# Fitting a minibinder to HycA, substitution by substitution

How can a binder grip a surface that mixes charged side chains, small hydroxyl groups, exposed backbone and a few hydrophobic patches? Burying a polar group strips away its water, so the binder must offer something in return. That is the problem at this site on HycA, the formate hydrogenlyase regulatory protein of Enterobacterales.

Target sequence: MKVSELTEKSLFIHNKNEKLMAQWATYKSSLIKATTSSRLKIFHEFSCGDGDSVNFTVFDHFMVEIRLAGEFYSKTIQYGLRLSGGDEDRFVELGRATFDDEGILDGRVSNRDRDGVLEHYLEKIQSLYDTLYHAMQDSRPLHEVLFARWGGNLPA

Starting minibinder, 93 residues: NEEEKIKKILIEIVKIAYEAVKKQIKKGKNISKESVKNKVWSLLFIYFKSYEDDDDDEDDDEKVEKIEKKVDKIMDKYSEEFEEEFNKLAEEQ

A model of the two together, with the target as the first chain:
Amino acid sequence: MKVSELTEKSLFIHNKNEKLMAQWATYKSSLIKATTSSRLKIFHEFSCGDGDSVNFTVFDHFMVEIRLAGEFYSKTIQYGLRLSGGDEDRFVELGRATFDDEGILDGRVSNRDRDGVLEHYLEKIQSLYDTLYHAMQDSRPLHEVLFARWGGNLPA
Amino acid sequence: NEEEKIKKILIEIVKIAYEAVKKQIKKGKNISKESVKNKVWSLLFIYFKSYEDDDDDEDDDEKVEKIEKKVDKIMDKYSEEFEEEFNKLAEEQ
């Protein structure tokens, strides 16, 4: 084994990972800014986040979390609703995406295209809006709908 | 002057953002500087947006872009003031 070949492979691995994580950081920034500045009436407020997540409050009631997940070199984004299920927190997946080290979401949306990022995001979480809309049309109690659809309740 | 007014606004918004993020995290967890910085950005955008006349929706995309750029400039120019206030609030815990 040549040490110089190992070093070249090490740098390749490092640089790819650094690019991938930079694209995640760009995605987070794009999403937070797009939801904040959008004229669309989606009723999002940025709540909090760390290196691996972004949280929004929707309708001042629902907690939506966007999580970085997946493997070391094959990252996914999970979109979920935070609920309570018995004695533990629940993360109910609403949608999922992938991105590459060039920042292309699902092979079609650049994470630097704020309108595209917002549209892509809304597609991933649209089941929340669909579920609420239909529950209201059928006059169903919210706690019943959340439990029946996702097995949980709003957190305290 | 204008710069001192902006600094005062920034400092107050950092305090508000810090408390807002604090309420959303579990007790005992450190408050993320990144979370507070992102919340400050959002609150500054809302603050400056609230002082705009919104009589004409057709030109609002340019108005939004102006506000975004203004907030980006403030965050860049006064990054040390943000850091100082964040650290002060974190030490007061």

All structures and binding effects here are computed, not measured. Each candidate makes substitutions in the binder, starting from the best design so far, and is compared with that design.

## Glutamate 34 to asparagine, aspartate 57 to asparagine

Binder Glu34 forms a salt bridge with target Lys28, while binder Asp57 has no stable partner. What happens when both lose their charge?

Result: The candidate is predicted to bind far more weakly and is dropped. Neither asparagine holds a target contact. Losing the bridge without compensation may contribute, but neither substitution is tested alone.

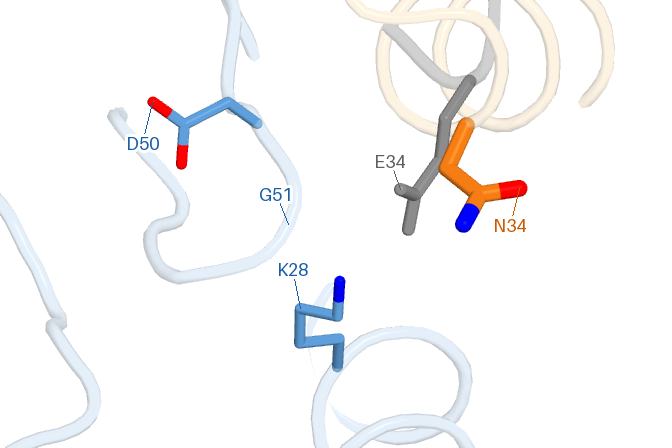
Glutamate 34 to asparagine near target Lys28, with the old side chain gray, the new one orange and target residues blue. In every panel, a dashed line is a polar contact in that particular model; the text counts only contacts that most of the models share.

## Serine 35 to threonine, asparagine 38 to valine

In binder helix 2, Ser35 hydrogen-bonds to the backbone of target Gly49, and Asn38 rests against target Ile32 and Phe46. Will branched side chains suit these spots?

Result: The pair is predicted to destabilize the complex greatly. Thr35 meets target Cys48, and Val38 meets target Ser29 and Ile32. The hydrogen bond disappears, along with salt bridges to target Lys28, Lys33 and Glu45, perhaps outweighing the new packing.

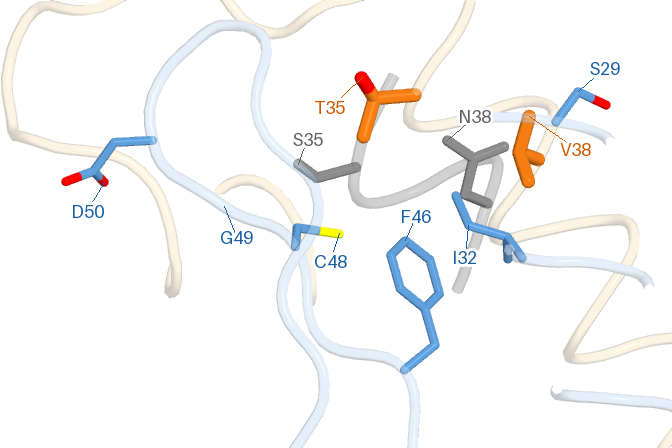
Serine 35 to threonine and asparagine 38 to valine, near target Ile32, Cys48 and Gly49.

## Valine 21 to glutamine, tryptophan 41 to aspartate

Binder Val21, in helix 1, grazes target Ser47 and Cys48. Binder Trp41 lies against target Lys33 and Thr36. How do polar replacements fare?

Result: They are predicted to diminish binding. Gln21 hydrogen-bonds to the backbone of target Ser47, but Asp41 scarcely reaches target Lys33. The lost aromatic packing probably costs more than the bond repays.

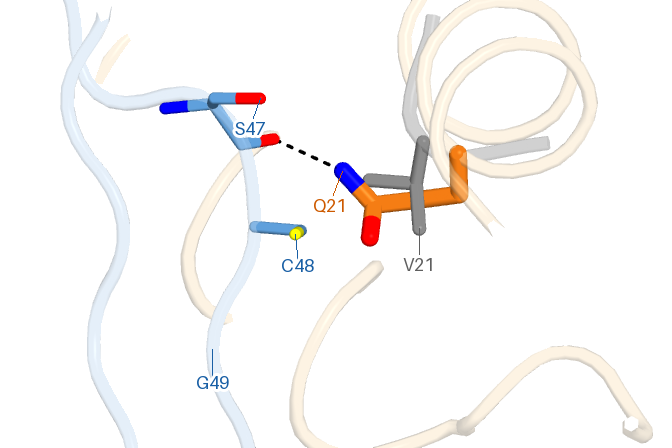
Valine 21 to glutamine beside target Ser47, Cys48 and Gly49.

## Lysine 39 to isoleucine, phenylalanine 45 to threonine

Binder Lys39 pairs with target Glu45, and both touches target Phe46 and hydrogen-bonds to its backbone. Binder Phe45 covers target Thr36 and Ser37. What do shorter side chains do here?

Result: This candidate is predicted to bind worse. The binder shifts, with Ile39 against target Phe46 and Cys48, and Thr45 against target Thr36 alone. Removing either the amine or the ring could be responsible.

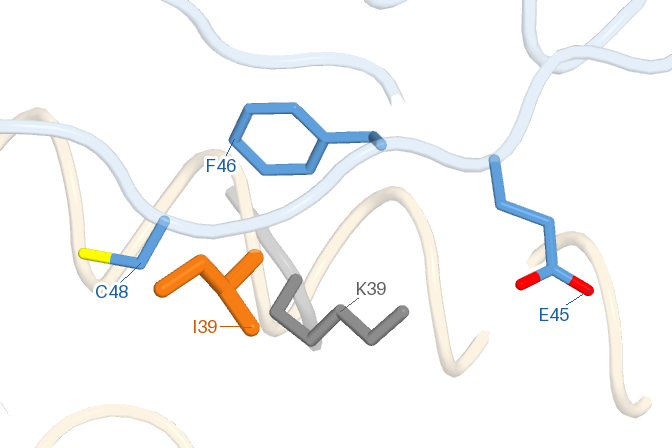
Lysine 39 to isoleucine near target Glu45, Phe46 and Cys48.

## Serine 35 to leucine, aspartate 60 to serine

Binder Ser35 bonds to target Gly49, and Asp60, in binder helix 3, forms a salt bridge with target Arg39. How much do these links matter?

Result: The change is predicted to be roughly neutral, so the starting design stays. Ser60 hardly reaches target Arg39, but the backbone of binder Asp59 bonds to it, and Leu35 meets target Cys48. Gains and losses may cancel.

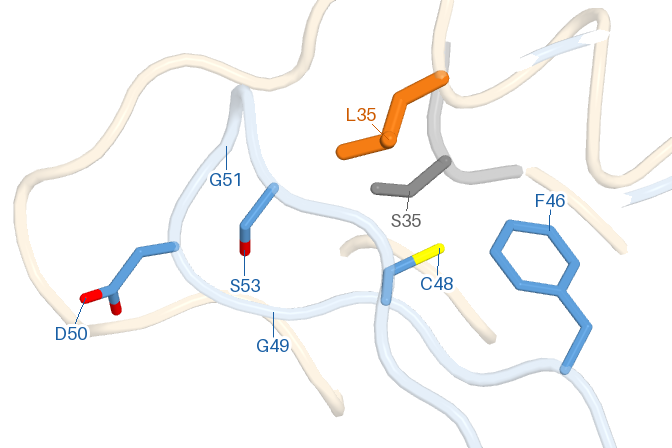
Serine 35 to leucine near target Cys48 and Gly49.

## Tryptophan 41 to isoleucine, aspartate 57 to glutamate

Binder Trp41 spans target Lys33 and Thr36, while binder Asp57 makes no lasting contact. Is it enough to keep one hydrophobic and the other acidic?

Result: The substitutions are predicted to be strongly deleterious. Neither new residue steadily touches HycA. Together with the earlier aspartate at 41, this suggests that the position needs tryptophan's reach and broad face.

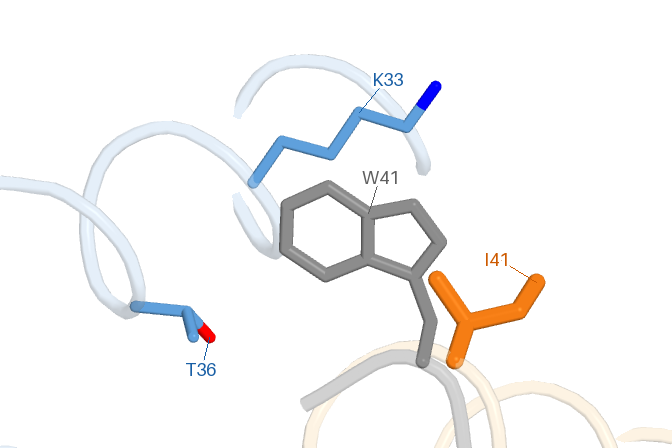
Tryptophan 41 to isoleucine opposite target Lys33 and Thr36.

## Glutamate 34 to aspartate, lysine 39 to methionine

Binder Glu34 pairs with target Lys28, and binder Lys39 engages target Glu45 and Phe46. What follows from shortening the acid and removing the amine?

Result: Predicted binding is about unchanged, and neither substitution is kept. Asp34 only brushes target Ala25, while Met39 lies against target Phe46 and Cys48. The binder shifts and its Asp72 gains a salt bridge to target Arg114, possibly offsetting the losses.

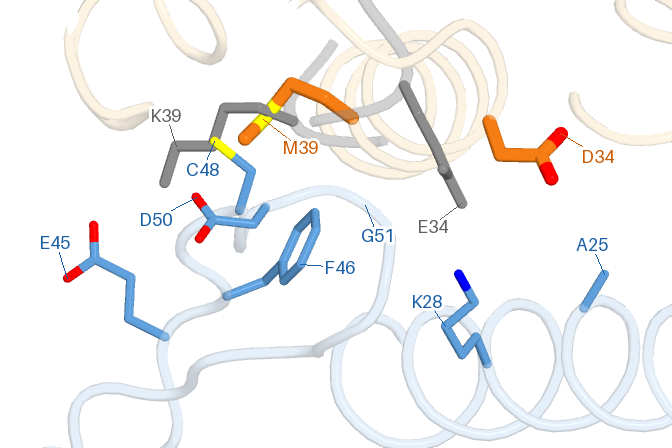
Glutamate 34 to aspartate and lysine 39 to methionine, near target Lys28, Glu45 and Phe46.

## Glutamate 34 to glutamine, serine 35 to aspartate

Binder Glu34 and Ser35 contact target Lys28 and Gly49, respectively. What if the negative charge moves one position along?

Result: The candidate is predicted to bind more tightly and becomes the best design so far. Gln34 has no stable partner, but Asp35 takes over the bridge to target Lys28 and hydrogen-bonds to the backbone of target Gly51. The acid may be better placed here, within reach of both.

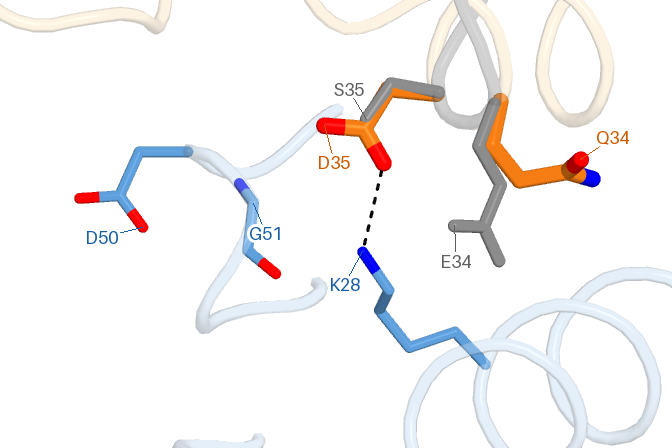
Glutamate 34 to glutamine and serine 35 to aspartate near target Lys28 and Gly51, with the old binder superimposed on the new pose.

## Alanine 20 to isoleucine, aspartate 72 to glutamine

Binder Ala20 skims target Cys48, and binder Asp72 now only grazes target Lys33 and Arg114. How do such marginal positions respond to larger residues?

Result: The pair is predicted to diminish binding sharply. The binder cannot be placed reliably, so contacts offer no explanation.

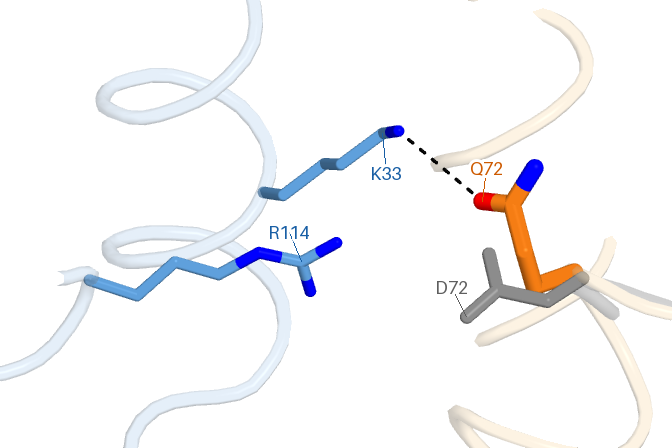
Aspartate 72 to glutamine with target Lys33 and Arg114.

## Glutamine 24 to glutamate, glutamate 68 to alanine

Binder Gln24 rests on target Cys48 and Gly49. Binder Glu68 hydrogen-bonds to target Ser37 and pairs with target Arg114. What comes of adding an acid to helix 1 and removing one from helix 3?

Result: These substitutions are predicted to stabilize the complex, and both are carried forward. Glu24 touches target Ser47 and bonds to the backbone of target Cys48, while Ala68 makes little contact. Binder Lys26 gains a bond to target Asp50, and binder Trp41 reaches target Ser37. These gains may outweigh the losses, which include binder Asp35's bridge to target Lys28.

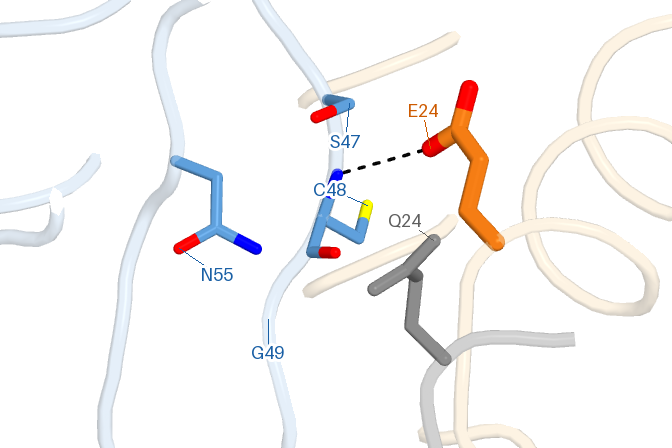
Glutamine 24 to glutamate beside target Ser47, Cys48 and Gly49.

## Isoleucine 25 to lysine, serine 42 to isoleucine

Ile25, in a binder loop, lightly contacts target Cys48 through Asp50. Binder Ser42 hydrogen-bonds to target Thr36. What if the first turns polar and the second hydrophobic?

Result: The combination is predicted to be deleterious. Lys25 bonds to the backbone of target Gly49 and Gly51, and Ile42 meets target Ile32, Thr36 and Phe46. However, hydrogen bonds to target Thr36, Phe46 and Asp50 vanish, perhaps because the larger residues disturb the fit.

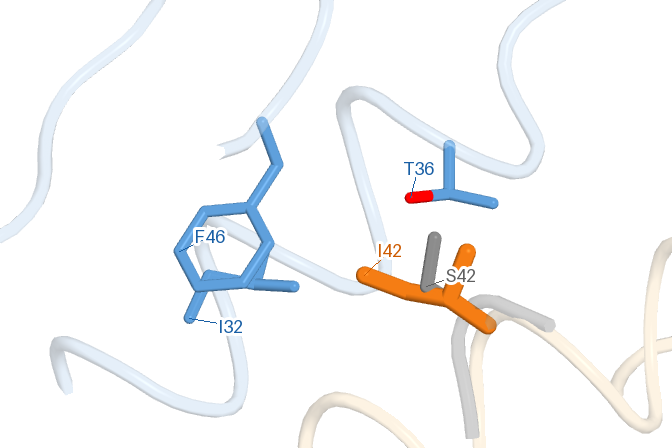
Serine 42 to isoleucine among target Ile32, Thr36 and Phe46.

## Asparagine 30 to lysine, lysine 39 to methionine

Binder Asn30 sits in a loop without a target partner, while binder Lys39 still bonds to the backbone of target Phe46. Does relocating the positive charge matter?

Result: The candidate is predicted to bind more weakly. Lys30 finds no partner, and Met39 touches target Phe46 and Cys48 without the hydrogen bond. Binder Glu24 also loses its bond to target Cys48, which may add to the cost.

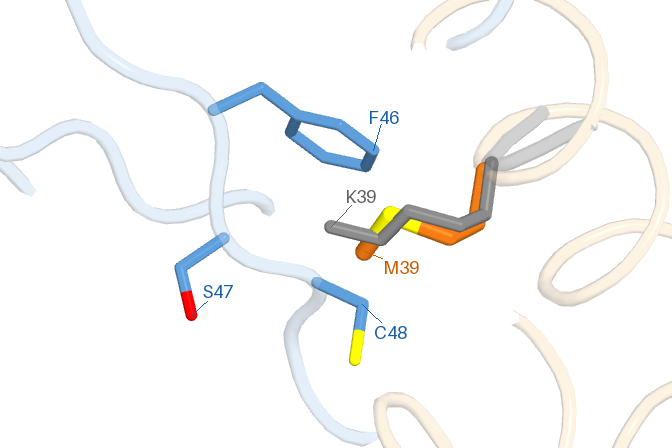
Lysine 39 to methionine near target Phe46, Ser47 and Cys48.

## Lysine 39 to methionine, glutamate 58 to leucine

Binder Lys39 holds target Phe46, whereas binder Glu58 has no regular target contact. How does methionine fare with this companion substitution?

Result: This pair, too, is predicted to destabilize the complex. Leu58 stays unengaged, Met39 packs as before, and binder Glu24 again loses its bond. Methionine appeared in a neutral pair before Glu24 was introduced, so its cost probably depends on the surrounding interface.

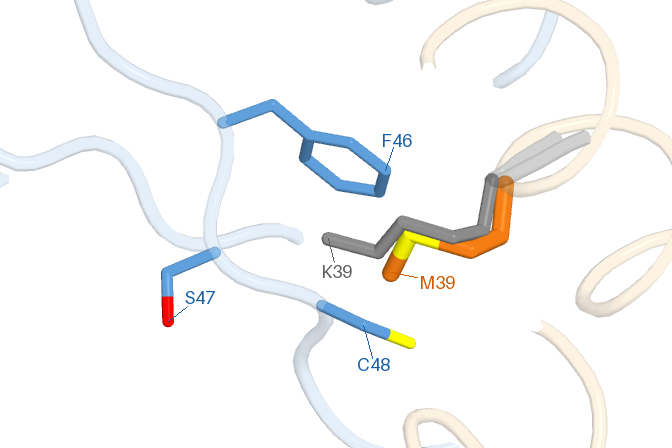
Lysine 39 to methionine alongside target Phe46 through Cys48.

## Isoleucine 46 to histidine, valine 64 to isoleucine

Binder Ile46 lacks a stable target contact, and binder Val64 sits against target Ser37 and Arg39. Will a ring and an extra carbon make a difference?

Result: The substitutions are predicted to be about neutral and are not kept. His46 reaches target Thr36, and Ile64 retains valine's partners. The added contact apparently brings little.

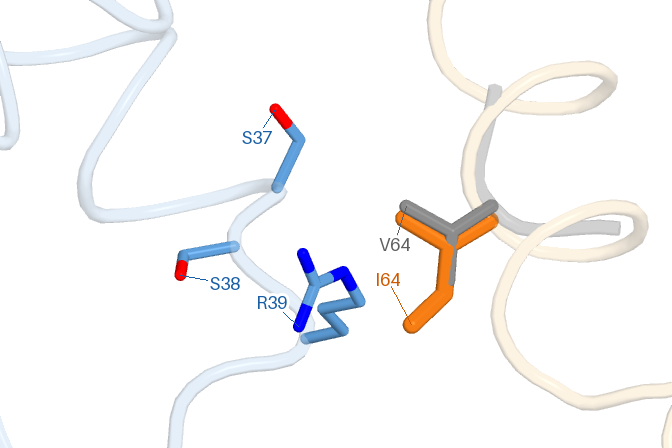
Valine 64 to isoleucine near target Ser37, Ser38 and Arg39.

## Glutamate 52 to leucine, valine 64 to isoleucine

Glu52 lies in a binder loop with no lasting target contact, while binder Val64 touches target Ser37 and Arg39. What does more hydrophobic character do?

Result: Predicted binding hardly moves, and the best design so far stays. Leu52 finds no partner, and Ile64 only skims target Ser37. Position 64 seems to tolerate either branched residue.

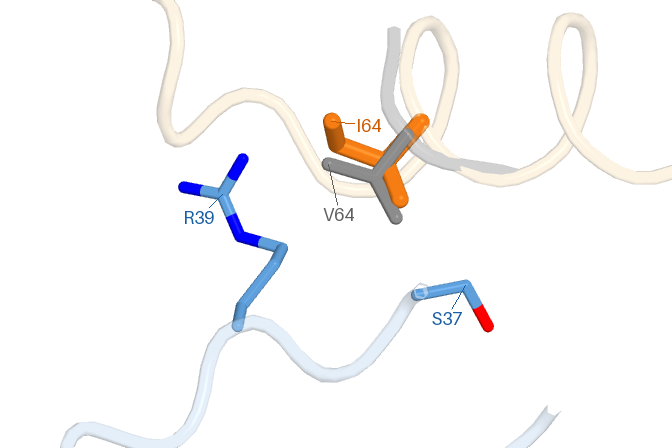
Valine 64 to isoleucine with target Ser37 and Arg39.

## What HycA wants from a binder

The best design overall combines glutamine 24 to glutamate, glutamate 34 to glutamine, serine 35 to aspartate and glutamate 68 to alanine. It is predicted to bind far better than the start, with a confidently modelled interface.

Final sequence: NEEEKIKKILIEIVKIAYEAVKKEIKKGKNISKQDVKNKVWSLLFIYFKSYEDDDDDEDDDEKVEKIAKKVDKIMDKYSEEFEEEFNKLAEEQ

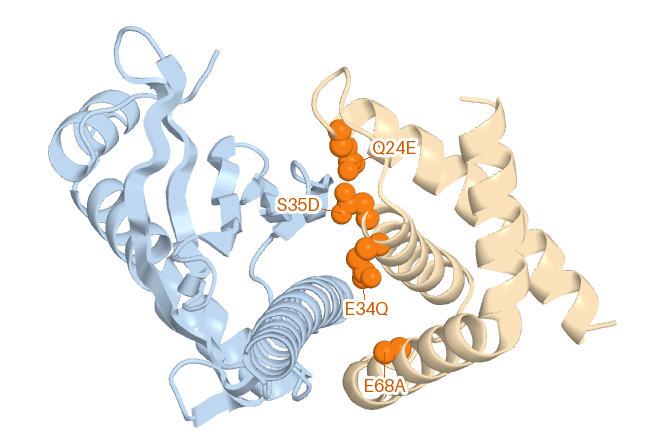
The final complex, with the target pale blue, the binder pale orange and side chains that differ from the start as orange spheres.

Along the target's strand and loop from Phe46 to Gly51, the predictions favor polar binder residues: Glu24 and Lys39 bonding to exposed backbone, and an acid at 35 instead of 34. Against the target helix bearing Thr36, they favor the binder's aromatic Trp41 and Phe45, with small, polar Asn38 and Ser42. In binder helix 3, the modelled interface pairs Asp61 with target Arg39 and Asp72 with target Lys33 and Arg114, while the acid at 68 appears dispensable.

Because substitutions came in pairs, advice on single positions is inference. The predictions argue against shrinking binder Trp41, enlarging binder Ser42, or trading hydrogen bonds to the target strand for hydrophobic contact alone.